Biochemist: The target is a mitochondrial import inner membrane translocase subunit from diatoms (Bacillariophyta), possibly a single domain of it.

Target sequence: MDASALASLTPEQKQAVMMQAQEQANQQVMTAMVESMTEKCFEKCAGVQGDRLDSKEQACLASCQDRFLDVRKAVQDSLEKRQGGM

Starting nanobody sequence: QVQLVETGGGLVQPGGSLRLSCTASGFLSDDDIITWYRQAPGKQRELVAVIGLSIGLTNYTDSVRGRFTISRDNTKNMVYLQMNSLKPEDTAVYYCNVIASDSWGQGTQVTVSS

This is the structural model for those sequences.
Amino acid sequence: MDASALASLTPEQKQAVMMQAQEQANQQVMTAMVESMTEKCFEKCAGVQGDRLDSKEQACLASCQDRFLDVRKAVQDSLEKRQGGM
Amino acid sequence: QVQLVETGGGLVQPGGSLRLSCTASGFLSDDDIITWYRQAPGKQRELVAVIGLSIGLTNYTDSVRGRFTISRDNTKNMVYLQMNSLKPEDTAVYYCNVIASDSWGQGTQVTVSS
């Protein structure tokens, strides 16, 4: 299996496999950031008694999430450039 | 609650440099993410740079990549933004913030003009 796969891969195909593995790692980082974002934003914006979010808390959450999405975009753009444009 | 104060702004000519400082009034956790944002007149606030304190990972928006460097001073809860090769389009009020914070400081004005 491994030997057959290695023997059949061109240098370009080997690079593609490595880039695919890096992209999977990037997705894991992004997933972790999104999970952390949800907890951190909720802690900052929701009250202690929060069964429901009022309009102020909902606006706070949306603003907090926008900042995490900005960072996610910058990380993703940077990783694409490091792999594609180095 | 951590409050951040921005300093170091000023008037500079194109091609010049400035170093902005971001000073925390309290404790920054190692799992915090510190951001610099900027807001130009008539525009929305936009991300400039980010540093993750636990792993030291830095990132930048494309418009400043290669010109700006974010760094930290681990002894003083300070974060810096070194801005080189400044352009008129970099003119803005610059803000630093912990990523999950719901409040913004006063910011520091950077003006790049000939």

Structural biologist: Every structure and change in binding here is a computational prediction, not a measurement.

Biochemist: What does Ala100Phe in the binder's CDR3 do?

Structural biologist: Ala100 rests against Phe68 on a target helix. The mutation is predicted to be damaging, so the starting design remains our reference, the best so far and the base for the next mutant. The complex cannot be placed reliably, which leaves crowding by the ring as only a guess.

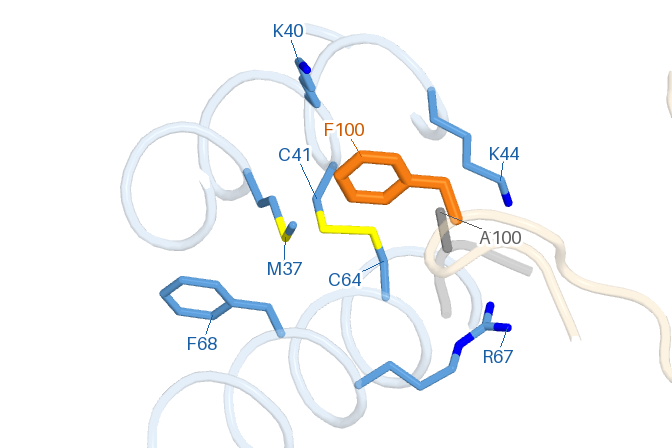
Ala100Phe, with the old side chain in gray, the new one in orange and target residues, including Met37, Cys64 and Phe68, in blue. Dashes in these pictures mark polar contacts in a single prediction; the description keeps to bonds found in a majority of the models.

Biochemist: What about Ala100Val together with Ser101Asp?

Structural biologist: Alongside Ala100, Ser101 makes a backbone hydrogen bond to target Arg67. Computed binding goes up, and this double mutant becomes the reference. Val100 reaches target Met37, Lys44, Cys64 and Phe68, while Asp101 keeps the backbone bond and adds a salt bridge to Lys44. Binder Asp102 also pairs with Arg67. Fuller packing and complementary charge may both help, but their shares cannot be separated.

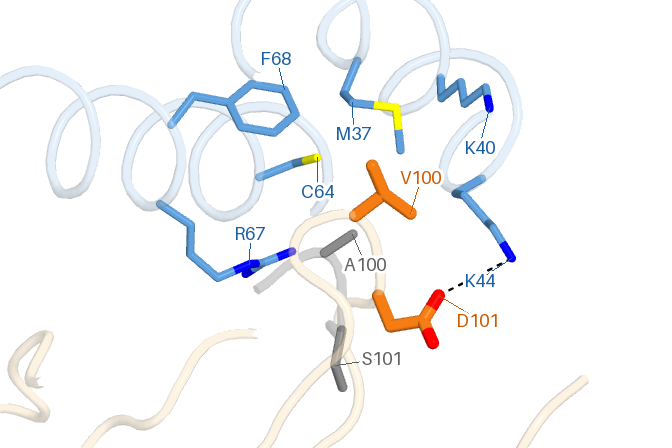
Ala100Val and Ser101Asp, with target Met37, Lys44, Arg67 and Phe68.

Biochemist: And Ile33Gly in CDR1, combined with Asp101Asn?

Structural biologist: Ile33 lies against target Met33 and Val34, and Asp101 holds the bridge to Lys44. This mutant is predicted to bind more weakly, so the reference stands. Gly33 only grazes target Met37, and Asn101 makes a backbone hydrogen bond to Lys44 but no salt bridge. Losing either the hydrophobic side chain or the charge could be responsible.

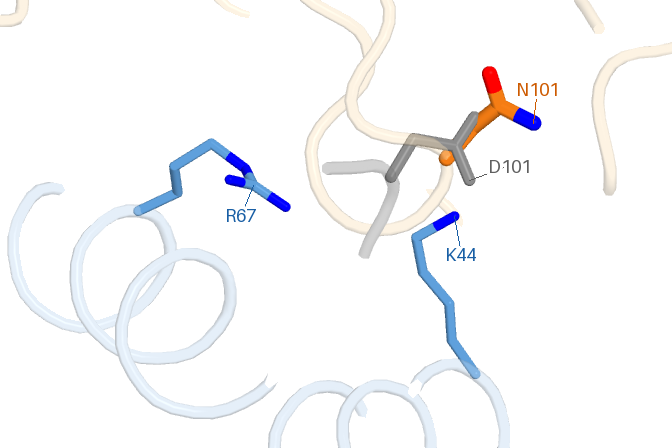
Asp101Asn beside target Lys44 and Arg67.

Biochemist: How does Asn59Ile in CDR2 fare?

Structural biologist: Asn59 hydrogen-bonds to target Gln27 and Ser78 and touches Ala74 and Val75. The mutation is predicted to be tolerated, with about the same binding, and is not kept. Isoleucine retains the contacts with Ala74 and Val75 but loses the hydrogen bonds, so its greater hydrophobicity may roughly offset the polar loss.

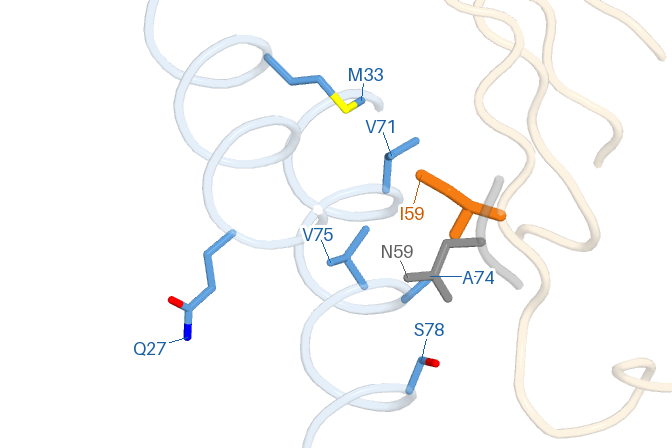
Asn59Ile among target Gln27, Ala74, Val75 and Ser78.

Biochemist: What happens with Ile33Leu?

Structural biologist: The isoleucine contacts target Met33 and Val34. Replacing it is predicted to be advantageous, and Leu33 joins Val100 and Asp101 in the reference. Leucine leans on target Phe68 instead. The two side chains are the same size, so shape is the likely cause: branching farther from the backbone may suit this hydrophobic patch.

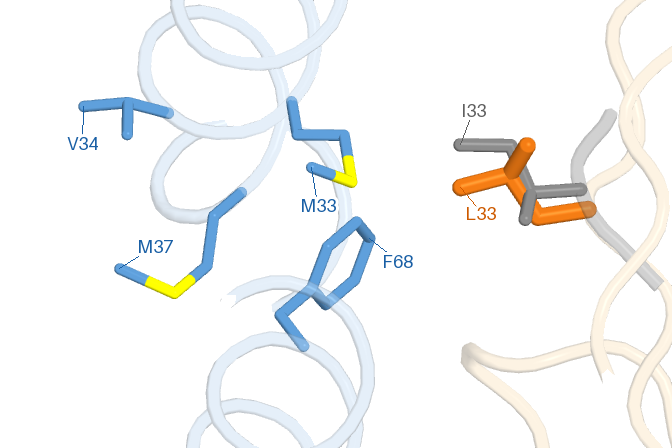
Ile33Leu with target Met33, Val34, Met37 and Phe68.

Biochemist: Back in CDR3, what about Asp102Trp?

Structural biologist: Asp102 touches target Cys60 and forms a salt bridge with Arg67. Computed binding goes down, and the aspartate stays. Tryptophan still meets Cys60 but cannot form that bridge, and the neighboring one between binder Asp101 and target Lys44 disappears too. Contacts gained elsewhere apparently do not make up for these charge pairs.

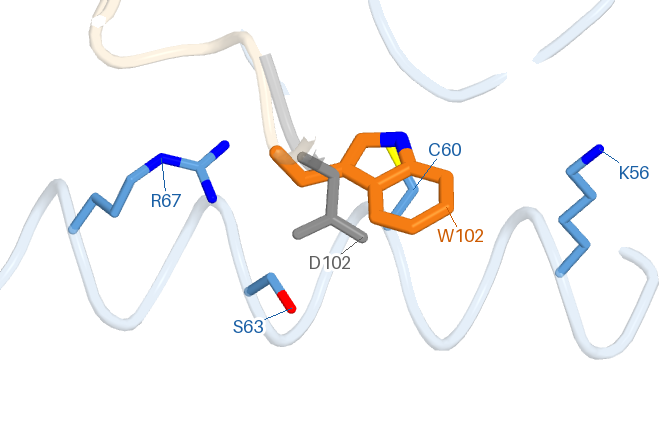
Asp102Trp near target Lys56, Cys60, Ser63 and Arg67.

Biochemist: What does Leu33Asn do?

Structural biologist: Leu33 sits against target Phe68. The mutant is predicted to bind far more weakly and is set aside. No dependable binding geometry emerges, so contacts cannot explain the result. Asparagine resembles leucine in shape, though, which suggests that its polar amide is poorly suited to a nonpolar surface.

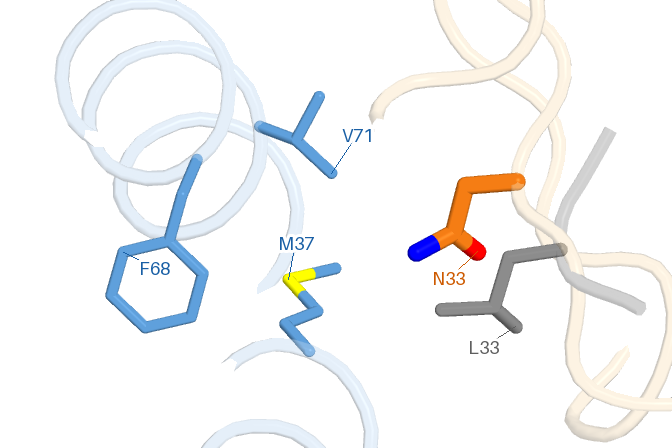
Leu33Asn with target Met37, Phe68 and Val71.

Biochemist: And Gly52Phe in CDR2, with Val100Ala?

Structural biologist: Gly52 has no consistent target contact, whereas Val100 touches target Lys40, Lys44, Cys64 and Phe68 and makes a backbone hydrogen bond to Arg67. The pair is predicted to be damaging, leaving the reference unchanged. Phe52 finds target Ser36, but Ala100 keeps only Lys44. The thinner packing is a plausible cause, although the new ring could also carry a cost.

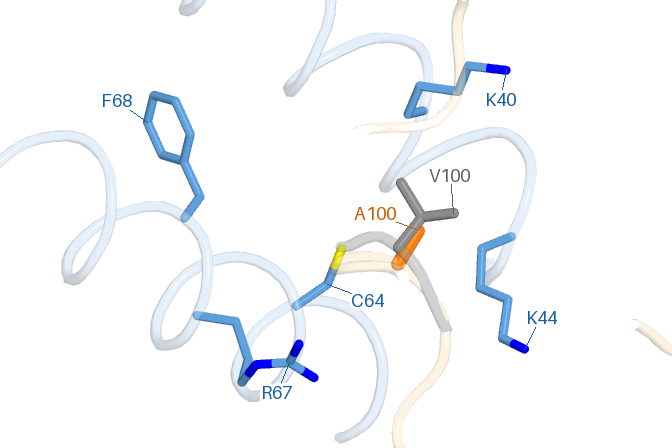
Val100Ala with target Lys40, Lys44, Cys64, Arg67 and Phe68.

Biochemist: What about Asp101Gln on its own?

Structural biologist: Asp101 supplies the salt bridge to target Lys44 and a backbone bond to Arg67. With glutamine, computed binding goes down, so Asp101 is retained. Gln101 makes no lasting contact, and binder Ile99 and Val100 lose their backbone bonds to Arg67 as well. The short, charged aspartate probably helps hold this whole stretch of CDR3 against the target.

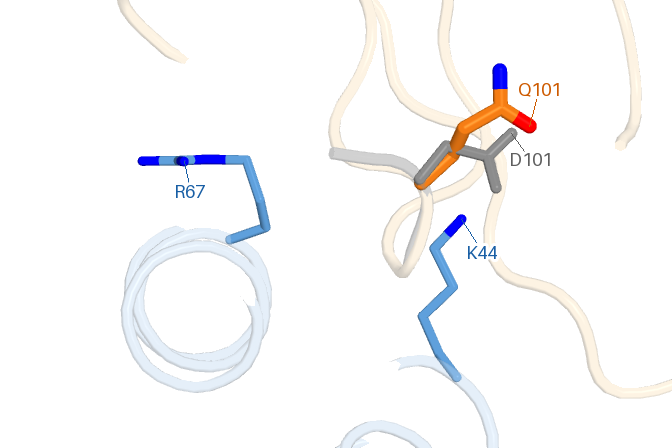
Asp101Gln beside target Lys44 and Arg67.

Biochemist: How do Val50Ile and Asn59Asp behave together?

Structural biologist: These CDR2 residues face the same target helix, Val50 at Val71 and Asn59 at Ala74 and Val75. The combination is predicted to be severely damaging, and neither mutation is kept. The modelled arrangement is too uncertain to give contacts. Extra bulk at position 50 or a charge beside nonpolar residues might be to blame.

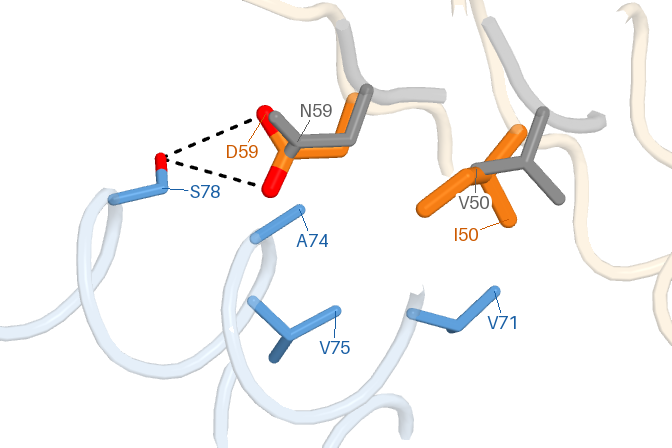
Val50Ile and Asn59Asp, with target Val71, Ala74, Val75 and Ser78.

Biochemist: And Val50Leu with Asn59Tyr?

Structural biologist: The old contacts are again target Val71, Ala74 and Val75. Computed binding drops sharply, and the reference holds. Tyr59 covers Ala74, Val75 and Ser78, but Leu50 hardly reaches Val71. The binder shifts, and its framework Tyr37 loses hold of target Arg67 and Asp70. Perhaps the larger side chains displace this face, though neither can be singled out.

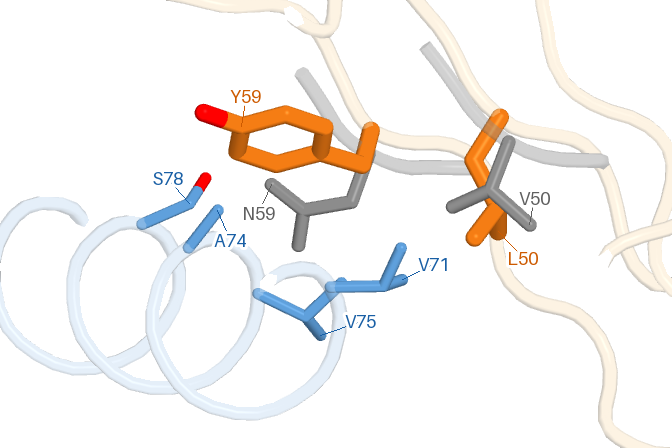
Val50Leu and Asn59Tyr, with target Val71, Ala74, Val75 and Ser78.

Biochemist: What is the prediction for Leu33Phe?

Structural biologist: Leu33's partner is target Phe68. Much weaker binding is predicted, so leucine stays. There is no trustworthy placement to inspect, but the rigid ring may be too large. Taken with isoleucine and asparagine, it suggests that position 33 needs a particular shape as well as hydrophobicity.

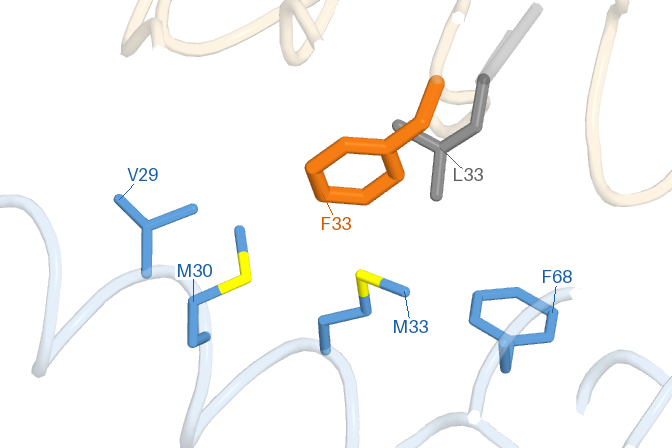
Leu33Phe with target Val29, Met30, Met33 and Phe68.

Biochemist: And Val50Phe alone?

Structural biologist: Val50 rests on target Val71. This mutant is predicted to bind more weakly and is not carried forward. Phe50 touches target Met30, Val71 and Val75, yet binder Asn59 loses Ala74 and Val75, and binder Tyr37 no longer lies against Arg67. The ring seems to gain its contacts at its neighbors' expense.

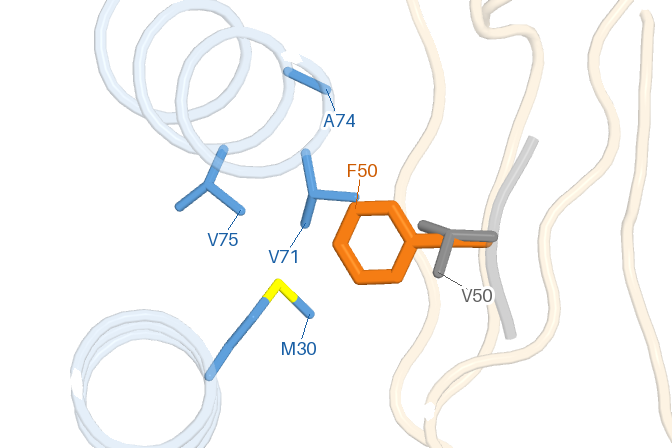
Val50Phe among target Met30, Val71, Ala74 and Val75.

Biochemist: What about Leu57Phe in CDR2, plus Asp101Pro?

Structural biologist: Leu57 touches target Val29, while Asp101 engages Lys44 and Arg67. Computed binding goes down, so both mutations are dropped. Phe57 keeps Val29 and adds target Val75, but Pro101 has no stable partner, and the backbone bonds from binder Ile99 and Val100 to Arg67 vanish. Proline lacks both the charge and a backbone NH. The resemblance to Asp101Gln makes it the likelier cause, without clearing Phe57.

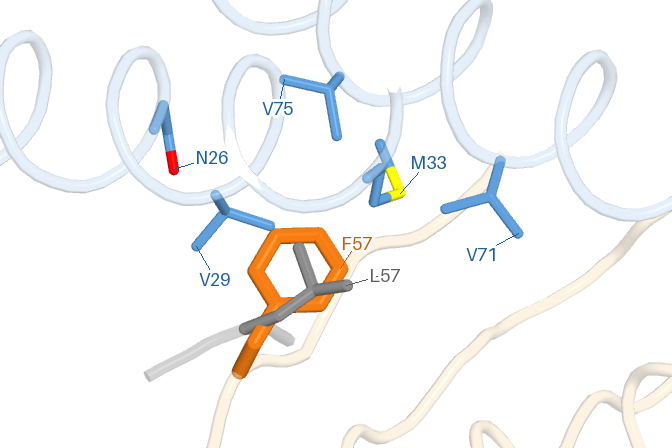
Leu57Phe with target Asn26, Val29, Met33, Val71 and Val75.

Biochemist: How does Val100Trp fare?

Structural biologist: Val100 nestles among target Lys40, Lys44, Cys64 and Phe68. Tryptophan is predicted to be damaging, and valine remains. Trp100 contacts only Lys44 and Cys64, and binder Asp101 loses its salt bridge. As with phenylalanine at this position, the site appears too tight for an aromatic ring.

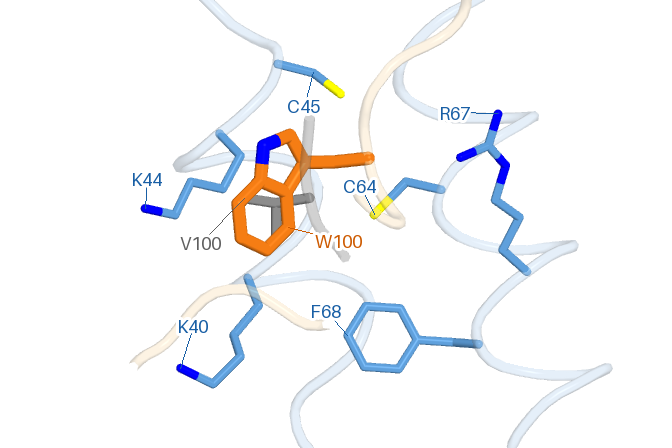
Val100Trp with target Lys40, Lys44, Cys64 and Phe68.

Biochemist: And Ile99Phe, next to it?

Structural biologist: Ile99 lies against target Arg67 and Phe68, with a backbone hydrogen bond to Arg67. The mutant is predicted to bind more tightly and becomes the reference. Phe99 preserves those contacts and extends to target Val34, Met37 and Thr38, while binder Leu33 picks up Val34 and Met37. The ring probably fills hydrophobic space between the target's helices, outweighing some contacts lost by binder Tyr37 and Val100.

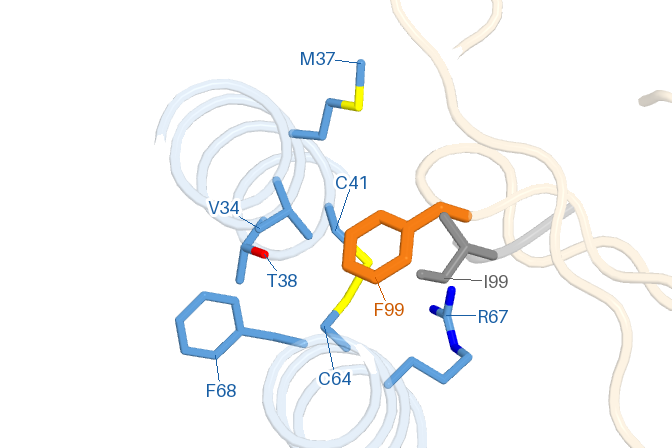
Ile99Phe with target Val34, Met37, Thr38, Arg67 and Phe68.

Biochemist: Which design is best overall?

Structural biologist: The one carrying Ile33Leu, Ile99Phe, Ala100Val and Ser101Asp. It is predicted to bind far more tightly than the starting nanobody, with moderate confidence in the modelled interface.

Final sequence: QVQLVETGGGLVQPGGSLRLSCTASGFLSDDDLITWYRQAPGKQRELVAVIGLSIGLTNYTDSVRGRFTISRDNTKNMVYLQMNSLKPEDTAVYYCNVFVDDSWGQGTQVTVSS

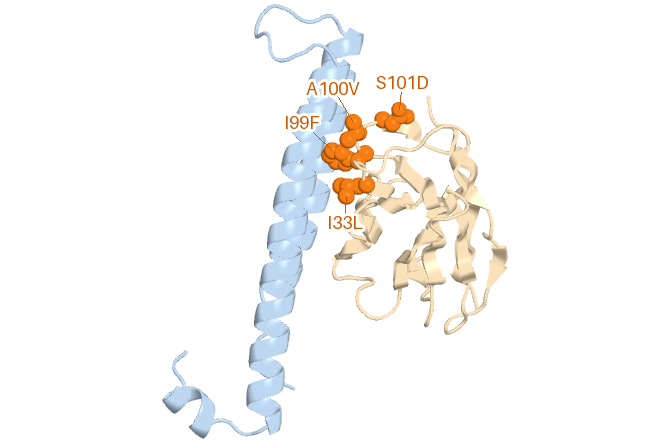
The whole final complex, with the target in pale blue, the binder in pale orange and the side chains that differ from the start as orange spheres.

Biochemist: So what does this target want from a binder?

Structural biologist: The predictions favor a closely fitted hydrophobic center with acidic residues beside it. On the binder, that means an aromatic ring at 99 reaching target Val34, Met37 and Phe68, leucine at 33, and a compact valine at 100. Aspartates at binder positions 31, 101 and 102 pair with target Lys40, Lys44 and Arg67 respectively, and the CDR3 backbone also bonds to Arg67.

Farther along, they favor a small Val50 against target Val71, with the binder's framework Tyr37 and Leu47 on target Asp70. Binder position 59, over target Ala74 and Val75, accepts asparagine or isoleucine.

They argue against aromatic rings at binder positions 33, 50 and 100, a polar residue at 33, and giving up the aspartate at 101 or 102. Enlarging 50 while also changing 59 is predicted to be especially damaging. Added bulk seems to pay only where it fills available space and leaves the neighboring salt bridges intact.